Scientist: The target is a DUF7344 domain-containing protein from Halopiger: MNTAEALTLLADTDRRRAVAALLETETTTIDALSERLADARRQDDAGVESDADRFERTKIGLIHDHLPRLADHGVLEYDARNGDVVLEDASDLEPYLAVDETTVSIAPQNE

The starting antibody Fv, numbered sequentially along each chain: VH: EVQLVESGGGLVQPGGSLRLSCAASGFTLSNYAMHWVRQAPGKGLEWVGAINPGSGDTNYADSVKGRFTISADTSKNTAYLQMNSLRAEDTAVYYCARGPGKTPLGPLVYWGQGTLVTVSS VL: DIQMTQSPSSLSASVGDRVTITCRASQVIDILVAWYQQKPGKAPKLLIYANFFLASGVPSRFSGSGSGTDFTLTISSLQPEDFATYYCQQANSLPFTFGQGTKVEIK

Predicted complex (target, then binder):
């Protein structure tokens, strides 16, 4: 995986957080990962959305977007039937991570 | 929550030996590359070496190869720096630092507060 | 293998100034450059990683830029707590190498 592909994959905050969580746990479930990401989103959004709604929206994003993208790049495997998620190989992403990333600083291209 | 605490520094004569410890808490040591970085008094930072605690793979700066050995005990969540054949130029504050994951490349995300090693007659 | 040449070695600035520090690699490297802040008697603290990303808890007045061999740390409006020594580091290959440091002092 080249630098541009790694940065594209890590551009989404939920994908970054999912990879960071798996670096520590190596295995998890879709529900446990959804709960962890929903808790982190609550800190971002301080909000109106109920915990149950936030969990469900987060889980939908994981199932339909983030897990498929990560699996397609060989980062993890997951089983939608039993809900298992297993870290496979994050070595190409690791140099671009620091645990607990909250913001991205964008360098100006032109003045 | 993540903490790294170095210990084992002190005064030692040239040619002597010393073992530094880096006690880690708040994360699983085997999942992260661990680095040693030193800073001589009034000087800049110098990378010493690294270990992948899971695989045991190590890398060293040329200035310390053959004299220093990095190891880890994952059951104690602790990394070590064994320093042999110490020289005056090894005098420095020694920091341990954690990488972003198992790969040794990338930023040094968390640092300990350092332990001073003085090599003097 | 890869040398990092940092400039200036020191600078004086006033609160509110825009400060830039440059770091040059001896060969073309990817964006795997980190910047650290160090205050006297303290460990270095990560500011910027992969040239563009702000470490957790670091104020947005810090930013990184550059590519190839030339990299820049910018502090958009210097604050009293920013007087420290700054180091660049290439994180692209072992052995890791650091710039020699830039001391930022109050004018």
């Amino acid at each position: 995986m080249n630098t541009a592909e790694a940065l594209t994959l890590l551009a989404d905050t939920d994908r970054r957080r999912a990879v960071a969580a798996l670096l520590e746990t190596e295995t998890t479930t879709i529900d446990a990962l959804s709960e962890r990401l929903a808790d982190a989103r609550r800190q971002d959004d301080a909000g109106v959305e109920s915990d149950a709604d936030r969990f469900e929206r987060t889980k939908i994003g994981l199932i339909h977007d983030h897990l498929p993208r990560l699996a397609d790049h060989g980062v993890l495997e997951y089983d939608a039937r039993n809900g298992d998620v297993v870290l496979e190989d994050a070595s190409d992403l690791e140099p671009y991570l620091a645990v607990d990333e909250t913001t991205v600083s964008i360098a100006p291209q032109n003045e | 929550e993540v903490q790294l605490v170095e210990s084992g520094g002190g005064l030692v004569q040239p040619g002597g030996s010393l073992r530094l410890s880096c006690a880690a808490s708040g994360f699983t040591l085997s999942n992260y590359a661990m680095h040693w970085v030193r800073q001589a008094p009034g000087k800049g930072l110098e990378w010493v070496g690294a270990i992948n605690p899971g695989s045991g793979d190590t890398n060293y700066a040329d200035s310390v190869k053959g004299r220093f050995t990095i190891s880890a005990d994952t059951s104690k969540n602790t990394a070590y720096l064994q320093m042999n054949s110490l020289r005056a130029e090894d005098t420095a504050v020694y920091y341990c630092a954690r990488g972003p994951g198992k790969t040794p490349l990338g930023p040094l995300v968390y640092w300990g507060q350092g332990t001073l090693v003085t090599v003097s007659s | 293998d890869i040398q990092m040449t940092q400039s200036p070695s020191s600078l004086s600035a006033s609160v509110g100034d825009r400060v830039t520090i440059t770091c040059r690699a001896s060969q073309v490297i990817d964006i795997l450059v980190a910047w650290y802040q160090q205050k006297p008697g303290k460990a270095p603290k990560l500011l910027i990683y992969a040239n563009f990303f702000l470490a957790s808890g670091v104020p947005s007045r810090f930013s990184g830029s550059g590519s190839g061999t030339d990299f820049t740390l910018t502090i958009s409006s210097l604050q009293p707590e920013d007087f420290a020594t700054y180091y660049c580091q290439q994180a692209n290959s072992l052995p890791f190498t650091f710039g020699q440091g830039t001391k930022v002092e109050i004018k």

Colleague: Every structure and binding effect here is a computed prediction, not a measurement.

Scientist: The first variant has heavy-chain H:Asn31 to Asp, with light-chain L:Leu32 to Ile and L:Tyr49 to Met. What do those residues touch?

Colleague: Unprefixed residues are the target's. H:Asn31 in CDR-H1 hydrogen-bonds to the Leu23 and Glu24 backbone, and L:Leu32 in CDR-L1 packs against Pro95 and Tyr96. Framework L:Tyr49 hydrogen-bonds to Arg16 and lies against Tyr96, Leu97 and Ala98. The predicted effect is strongly negative, with no reliable pose. Asp may be unwelcome beside acidic Glu24, and Met lacks tyrosine's hydroxyl.

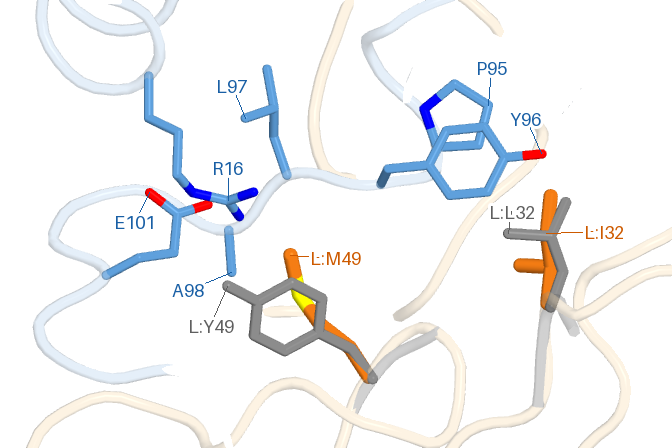
L:Tyr49 to Met and L:Leu32 to Ile, overlaid on the earlier pose near Arg16 and Tyr96, with old side chains gray, new ones orange and target residues blue. Here and below, any dashes link polar atoms that lie close in one sampled model; the description keeps to bonds found in a majority of the models.

Scientist: What about H:Tyr110 to Gln, L:Leu32 to Phe and L:Tyr49 to Arg?

Colleague: Besides those same light-chain sites, this changes a CDR-H3 residue grazing Val99 and Asp100. It is predicted to diminish binding sharply, leaving the placement uncertain. Arg could repel Arg16, and Phe might crowd Pro95.

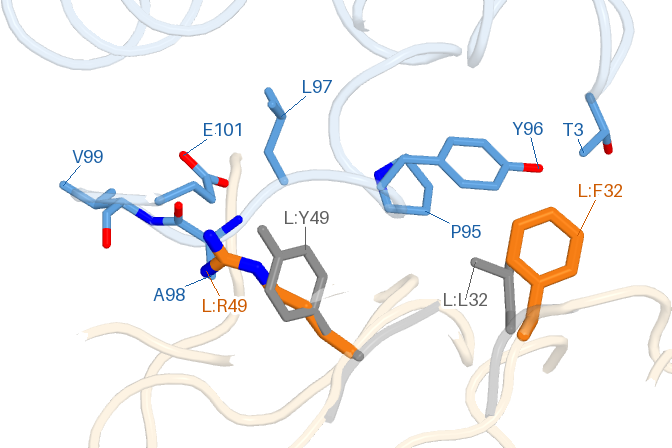
L:Tyr49 to Arg and L:Leu32 to Phe, overlaid near Pro95 and Tyr96.

Scientist: And H:Gly26 to Trp, H:Lys102 to Arg and L:Ser56 to Tyr?

Colleague: H:Gly26 in CDR-H1 has no stable contact. H:Lys102 in CDR-H3 forms a salt bridge with Glu26 and a backbone hydrogen bond to Glu94, while L:Ser56 in CDR-L2 touches Asp100. The combination is computed to be favorable and becomes the incumbent, the design to build on and compare against. The pose shifts, Trp reaches Ser105, and Arg and Tyr preserve their predecessors' contacts. Added aromatic surface plausibly helps, though no replacement is isolated.

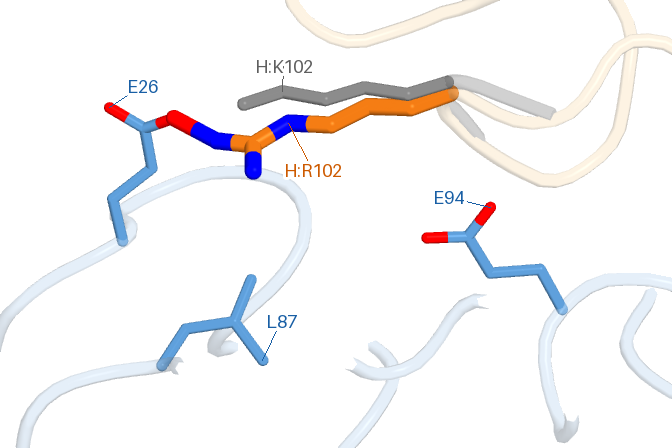
H:Lys102 to Arg, with Glu26 and Glu94.

Scientist: Next come H:Pro100 to Gly, H:Gly101 to Asn and L:Leu32 to Ile.

Colleague: In CDR-H3, H:Pro100 rests on Glu94 and Leu97, and H:Gly101 brushes Glu94. L:Leu32 meets Pro95 and Tyr96. The predicted effect is very negative, and no dependable pose emerges. Altered loop flexibility or isoleucine's different branching could be responsible.

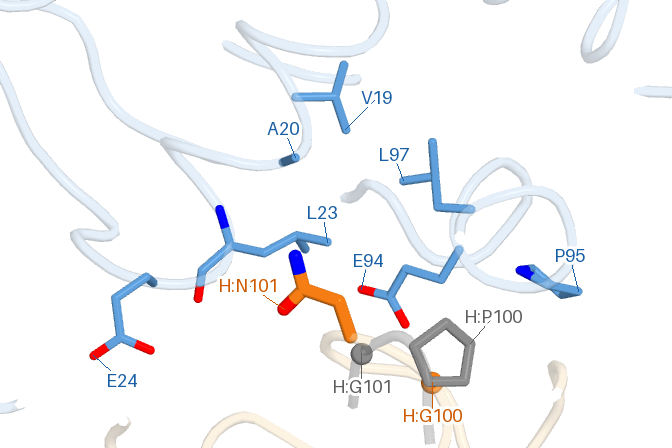
H:Pro100 to Gly and H:Gly101 to Asn, overlaid near Glu94 and Leu97.

Scientist: How do H:Phe27 to His, H:Gly101 to Leu and L:Tyr49 to Leu fare?

Colleague: H:Phe27 in CDR-H1 skims Glu24 and Ser105, H:Gly101 skims Glu94, and L:Tyr49 bonds to Arg16. The variant is computed to be highly unfavorable, without a settled pose. Leu offers neither tyrosine's flat ring nor its hydroxyl, which may matter.

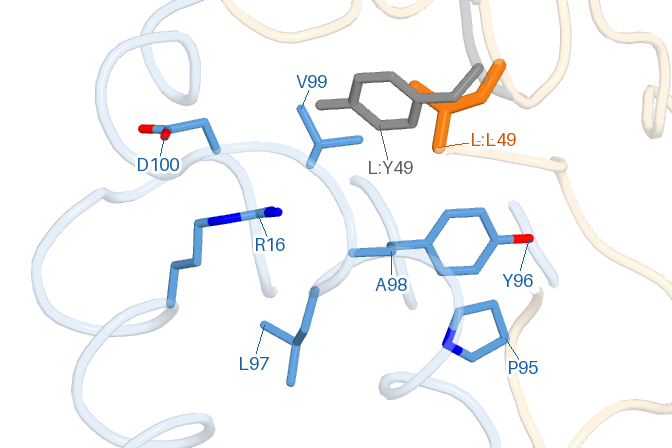
L:Tyr49 to Leu, with Arg16, Tyr96 and Leu97.

Scientist: Consider H:Tyr32 to Ser, H:Gly101 to Tyr and H:Tyr110 to Asn.

Colleague: H:Tyr32 in CDR-H1 hydrogen-bonds to Glu24, while the other two make only glancing contacts. This is predicted to diminish binding. In a shifted pose, H:Tyr101 packs against Leu23, Glu24 and Val99, but Ser loses Glu24, probably being too short. The hydrogen bonds from H:Thr28 to Glu24 and H:Asn31 to Leu23 also disappear, so the new packing apparently fails to compensate.

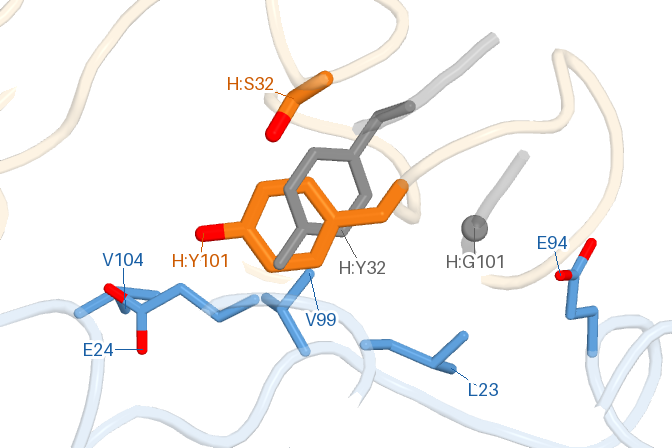
H:Gly101 to Tyr and H:Tyr32 to Ser, with Leu23, Glu24 and Val99.

Scientist: Then H:Phe27 to Tyr, H:Thr103 to Glu and L:Tyr49 to Phe?

Colleague: H:Phe27 is peripheral, and L:Tyr49 reaches Arg16. H:Thr103 in CDR-H3 bonds to Glu94 through its backbone and packs against Glu94 and Pro95. The predicted effect is strongly negative, with no trustworthy pose. Phe keeps the ring without the hydroxyl, but placing Glu beside Glu94 is an equally plausible cause.

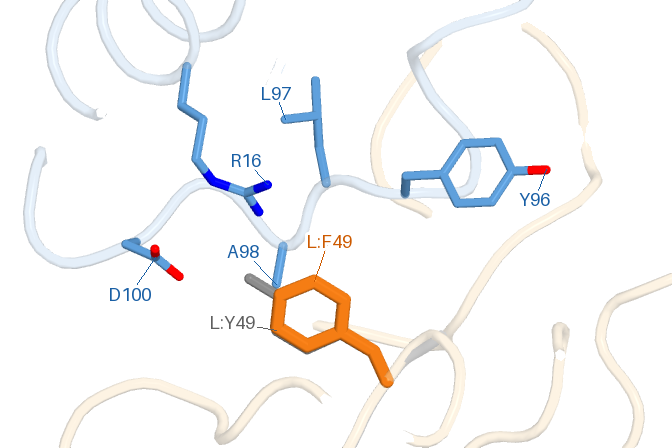
L:Tyr49 to Phe, overlaid near Arg16 and Tyr96.

Scientist: What of H:Arg98 to Ile, H:Pro100 to Val and H:Gly106 to Asp, all in CDR-H3?

Colleague: H:Arg98 has no lasting contact, H:Pro100 sits on Glu94 and Leu97, and H:Gly106 grazes Pro95. These are predicted to diminish binding greatly, and the pose is unresolved. Removing a positive charge while adding a negative one probably suits this acidic surface poorly.

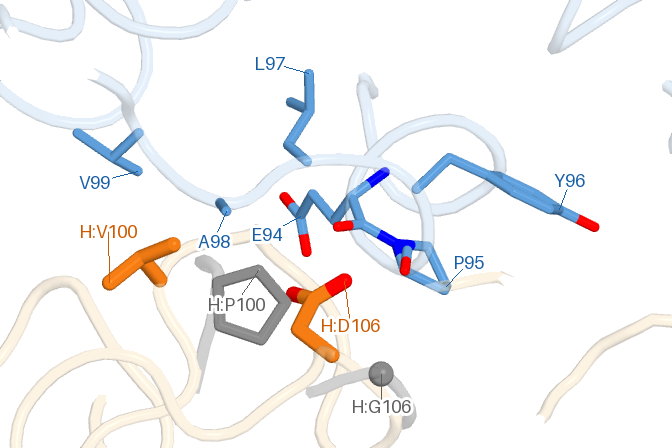
H:Pro100 to Val and H:Gly106 to Asp, overlaid near Glu94, Pro95 and Leu97.

Scientist: Suppose we take H:Tyr32 to Ile, H:Pro100 to Asn and L:Tyr56 to Gly.

Colleague: They contact Glu24, the Glu94 and Leu97 patch, and Asp100, respectively. The set is computed to be unfavorable. H:Asn100 hydrogen-bonds to the backbone of Glu94, Leu97 and Val99, and H:Arg98 also reaches the Val99 backbone. However, Ile and H:Thr28 lose Glu24, H:Asn31 trades Leu23 for Glu26, and Gly scarcely reaches Asp100. Those losses seem to outweigh the gains.

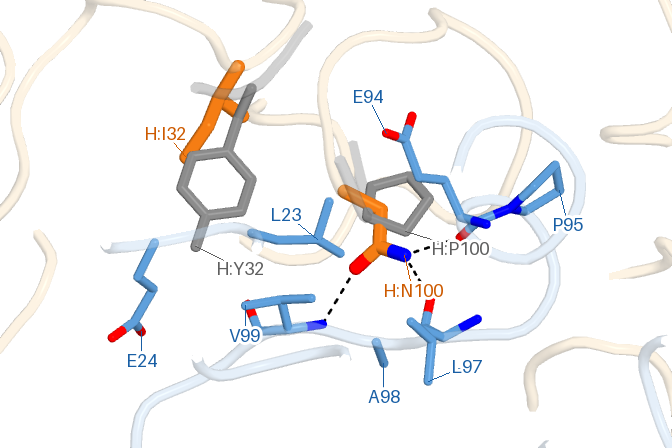
H:Pro100 to Asn and H:Tyr32 to Ile, with Glu24, Leu97 and Val99.

Scientist: And H:Gly101 to Lys, L:Leu32 to Ile and L:Tyr49 to Val?

Colleague: H:Gly101 lies near Glu94, and the light-chain pair flanks Tyr96. The predicted effect is large and negative. The pose shifts, with Lys gaining a Glu26 salt bridge and hydrogen bonds to Leu23 and Glu94. Ile and Val retain the packing, but the Arg16 bond goes, as do the H:Thr28 bonds to Glu24 and the H:Asn31 bond to Leu23. This suggests packing alone is insufficient at L:49.

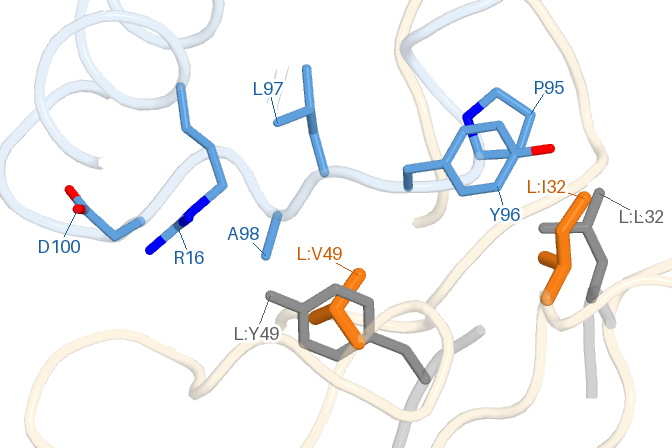
L:Tyr49 to Val and L:Leu32 to Ile, with Arg16, Pro95 and Tyr96.

Scientist: How about H:Trp26 to Phe, H:Gly101 to Phe and L:Phe53 to Leu?

Colleague: H:Trp26 touches Ser105, H:Gly101 brushes Glu94, and L:Phe53 in CDR-L2 leans on helical Leu7. The variant is computed to be very unfavorable and finds no convincing pose. Shrinking those aromatics might weaken packing, while a ring at H:101 could disturb the loop.

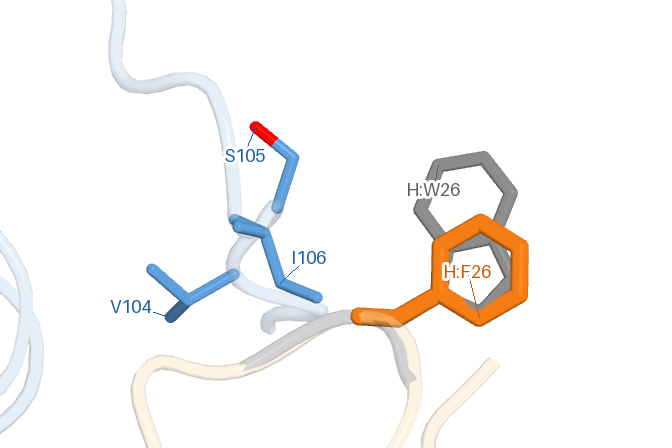
H:Trp26 to Phe, overlaid near Val104, Ser105 and Ile106.

Scientist: Now H:Trp26 to Met, H:Thr28 to Trp and L:Asp30 to Ser.

Colleague: H:Trp26 meets Ser105, H:Thr28 hydrogen-bonds to Glu24, and L:Asp30 in CDR-L1 hydrogen-bonds to Thr3. Together the replacements are predicted to diminish binding. Met finds Pro108, but the new Trp only skims Glu24 and Asn110, and Ser has no stable partner. Losing polar contacts on both chains is the likely cost.

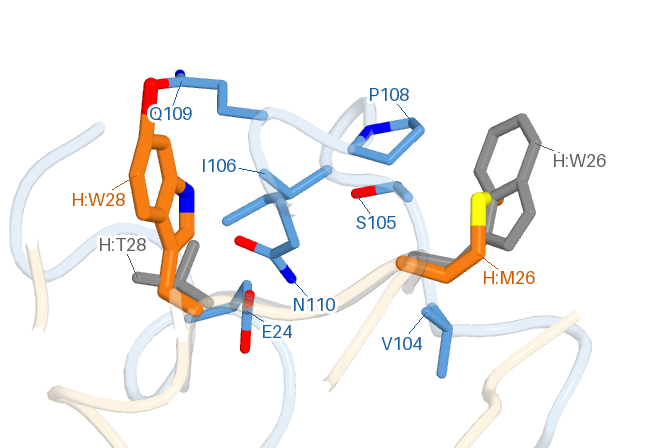
H:Trp26 to Met and H:Thr28 to Trp, with Glu24, Ser105 and Pro108.

Scientist: What follows from H:Pro100 to Leu, L:Tyr49 to Asp and L:Tyr56 to Leu?

Colleague: H:Pro100 and L:Tyr49 both touch Leu97, and L:Tyr56 covers Asp100. The predicted effect is severely negative, with no credible pose. Although Asp complements the charge of Arg16, it is probably too short and polar to replace a ring lying along Tyr96 to Ala98.

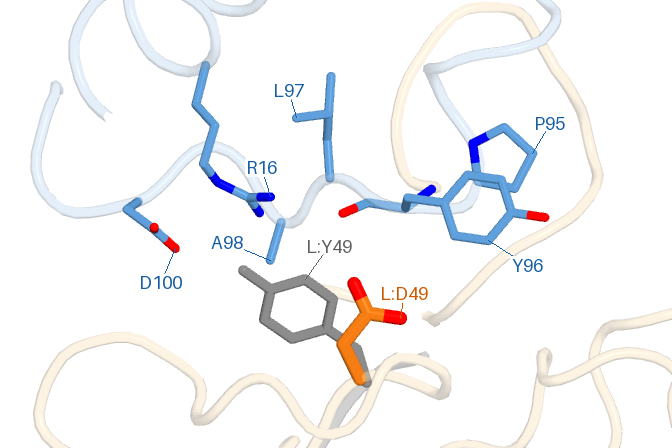
L:Tyr49 to Asp, overlaid near Arg16, Tyr96 and Ala98.

Scientist: And serines throughout: H:Asn31 to Ser, H:Thr103 to Ser and H:Leu105 to Ser?

Colleague: H:Asn31 bonds to the Leu23 and Glu24 backbone, H:Thr103 engages Glu94 and Pro95, and H:Leu105 in CDR-H3 grazes Pro95. This is computed to be strongly unfavorable. H:Ser103 keeps Glu94 and H:Ser105 packs against Pro95, but H:Ser31 detaches and H:Thr28 loses its Glu24 bonds. CDR-H1 seems to loosen with little in return.

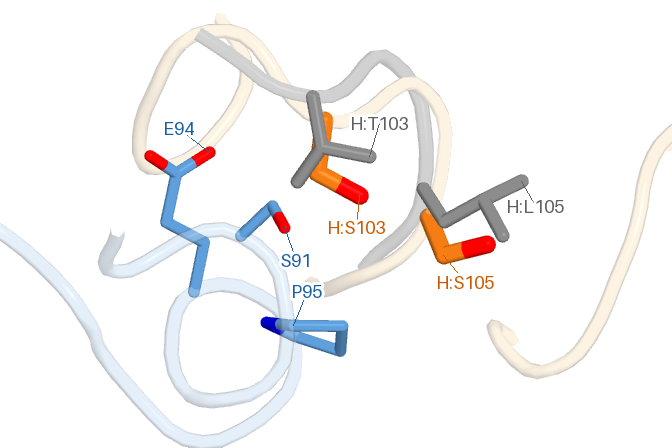
H:Thr103 to Ser and H:Leu105 to Ser, with Glu94 and Pro95.

Scientist: Take H:Pro100 to Val, L:Asp30 to Glu and L:Tyr49 to Met.

Colleague: Their partners include Leu97, Thr3 and Arg16, respectively. The trio is predicted to diminish binding substantially, and its placement is unreliable. Glu keeps the charge but might overshoot Thr3, and Met again removes tyrosine's ring and hydroxyl.

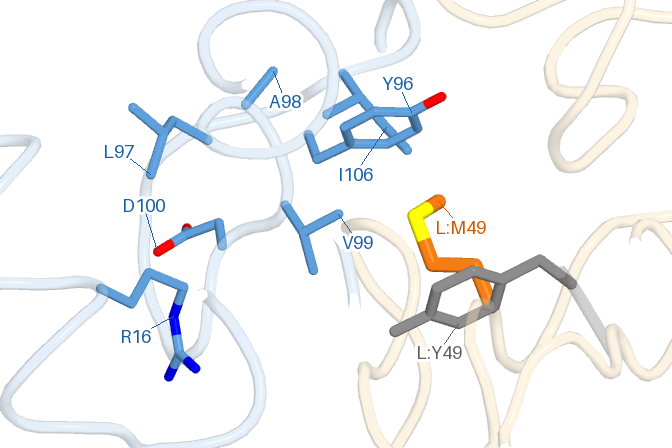
L:Tyr49 to Met, with Arg16, Tyr96 and Leu97.

Scientist: What about H:Asn31 to His, H:Pro100 to Val and H:Arg102 to Ile?

Colleague: H:Asn31 holds the Leu23 and Glu24 backbone, H:Pro100 meets Glu94 and Leu97, and H:Arg102 pairs with Glu26. The predicted effect is heavily negative. The antibody adopts a different pose, with Val against Ile60 and neither His nor H:Ile102 engaged. Removing polar anchors may release the original site.

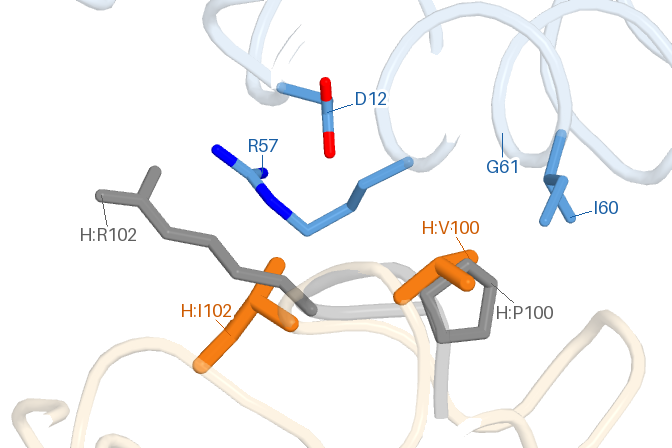
H:Pro100 to Val and H:Arg102 to Ile near Arg57 and Ile60, with the old binder overlaid on the new pose.

Scientist: And H:Pro100 to Gly, H:Gly101 to Asn and H:Thr103 to Ser?

Colleague: All three lie by Glu94, with H:Pro100 also touching Leu97 and H:Thr103 touching Pro95. This variant is predicted to boost binding and becomes the incumbent. Gly, which has the backbone NH that proline lacks, hydrogen-bonds to the Val99 backbone, as does H:Arg98. Asn bonds to the Glu94 and Leu97 backbone and packs against Leu23, while Ser keeps only packing on Glu94. This network plausibly outweighs the lost bonds from H:Thr28 to Glu24 and H:Asn31 to Leu23. The same Gly and Asn fared badly alongside L:Leu32 to Ile, so that replacement may be harmful, or H:Ser103 helpful, or both.

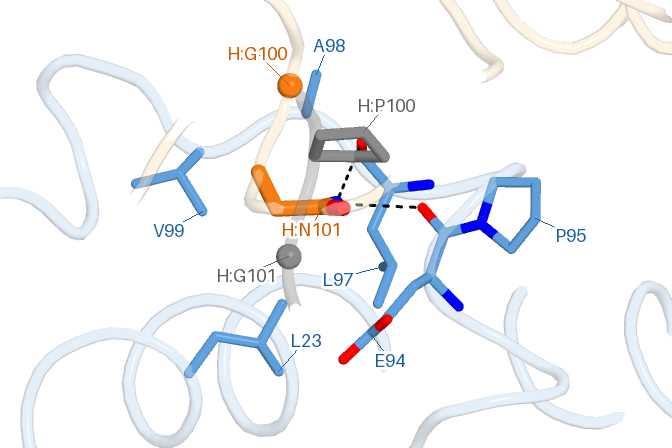
H:Pro100 to Gly and H:Gly101 to Asn, with Glu94, Leu97 and Val99.

Scientist: How about H:Val109 to Ile, L:Asn51 to Met and L:Ser93 to Tyr?

Colleague: H:Val109 in CDR-H3 packs against Ala98. The others, in CDR-L2 and CDR-L3, have no consistent contact. The combination is computed to be very unfavorable, with no secure pose. Ile might crowd Ala98, but the contacts don't explain so large a drop.

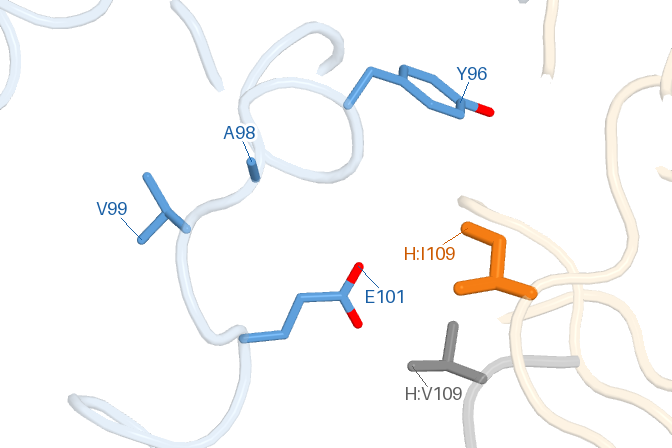
H:Val109 to Ile, with Ala98 and Val99.

Scientist: Which design is best overall?

Colleague: The incumbent, carrying H:Trp26, H:Gly100, H:Asn101, H:Arg102, H:Ser103 and L:Tyr56. It is predicted to bind better than the start, with moderate confidence in its interface: VH: EVQLVESGGGLVQPGGSLRLSCAASWFTLSNYAMHWVRQAPGKGLEWVGAINPGSGDTNYADSVKGRFTISADTSKNTAYLQMNSLRAEDTAVYYCARGGNRSPLGPLVYWGQGTLVTVSS VL: DIQMTQSPSSLSASVGDRVTITCRASQVIDILVAWYQQKPGKAPKLLIYANFFLAYGVPSRFSGSGSGTDFTLTISSLQPEDFATYYCQQANSLPFTFGQGTKVEIK

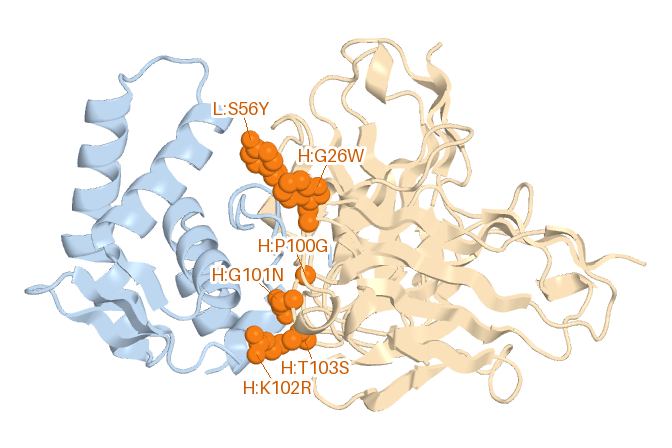
The final complex, with the target pale blue, the binder pale orange and changed side chains as orange spheres.

Scientist: So what does this target want from a binder?

Colleague: The predictions favor gripping the stretch from Glu94 to Glu101. Its exposed backbone suits flexible Gly at H:100, an amide at H:101 and Arg at H:98. Pro95, Tyr96 and Ala98 take hydrophobic packing from L:Ile31, L:Leu32 and H:Val109. L:Tyr49 supplies a ring and a hydrogen bond to Arg16, and every variant replacing it fares far worse, though always with other changes.

Around that core, the models favor tyrosines that pack and hydrogen-bond: H:Tyr32 at Glu24, H:Tyr110 at Glu101 and L:Tyr56 at Gln43. L:Asp30 bonds to Thr3 and Tyr96, L:Phe52 and L:Phe53 cover Leu7, and H:Trp26 covers Ala107 and Pro108. With the caution that replacements always come in groups, the predictions argue against acidic additions to CDR-H3, Val or Leu at H:100, large side chains at H:101, and replacing L:Leu32 or either tyrosine at H:32 and L:49.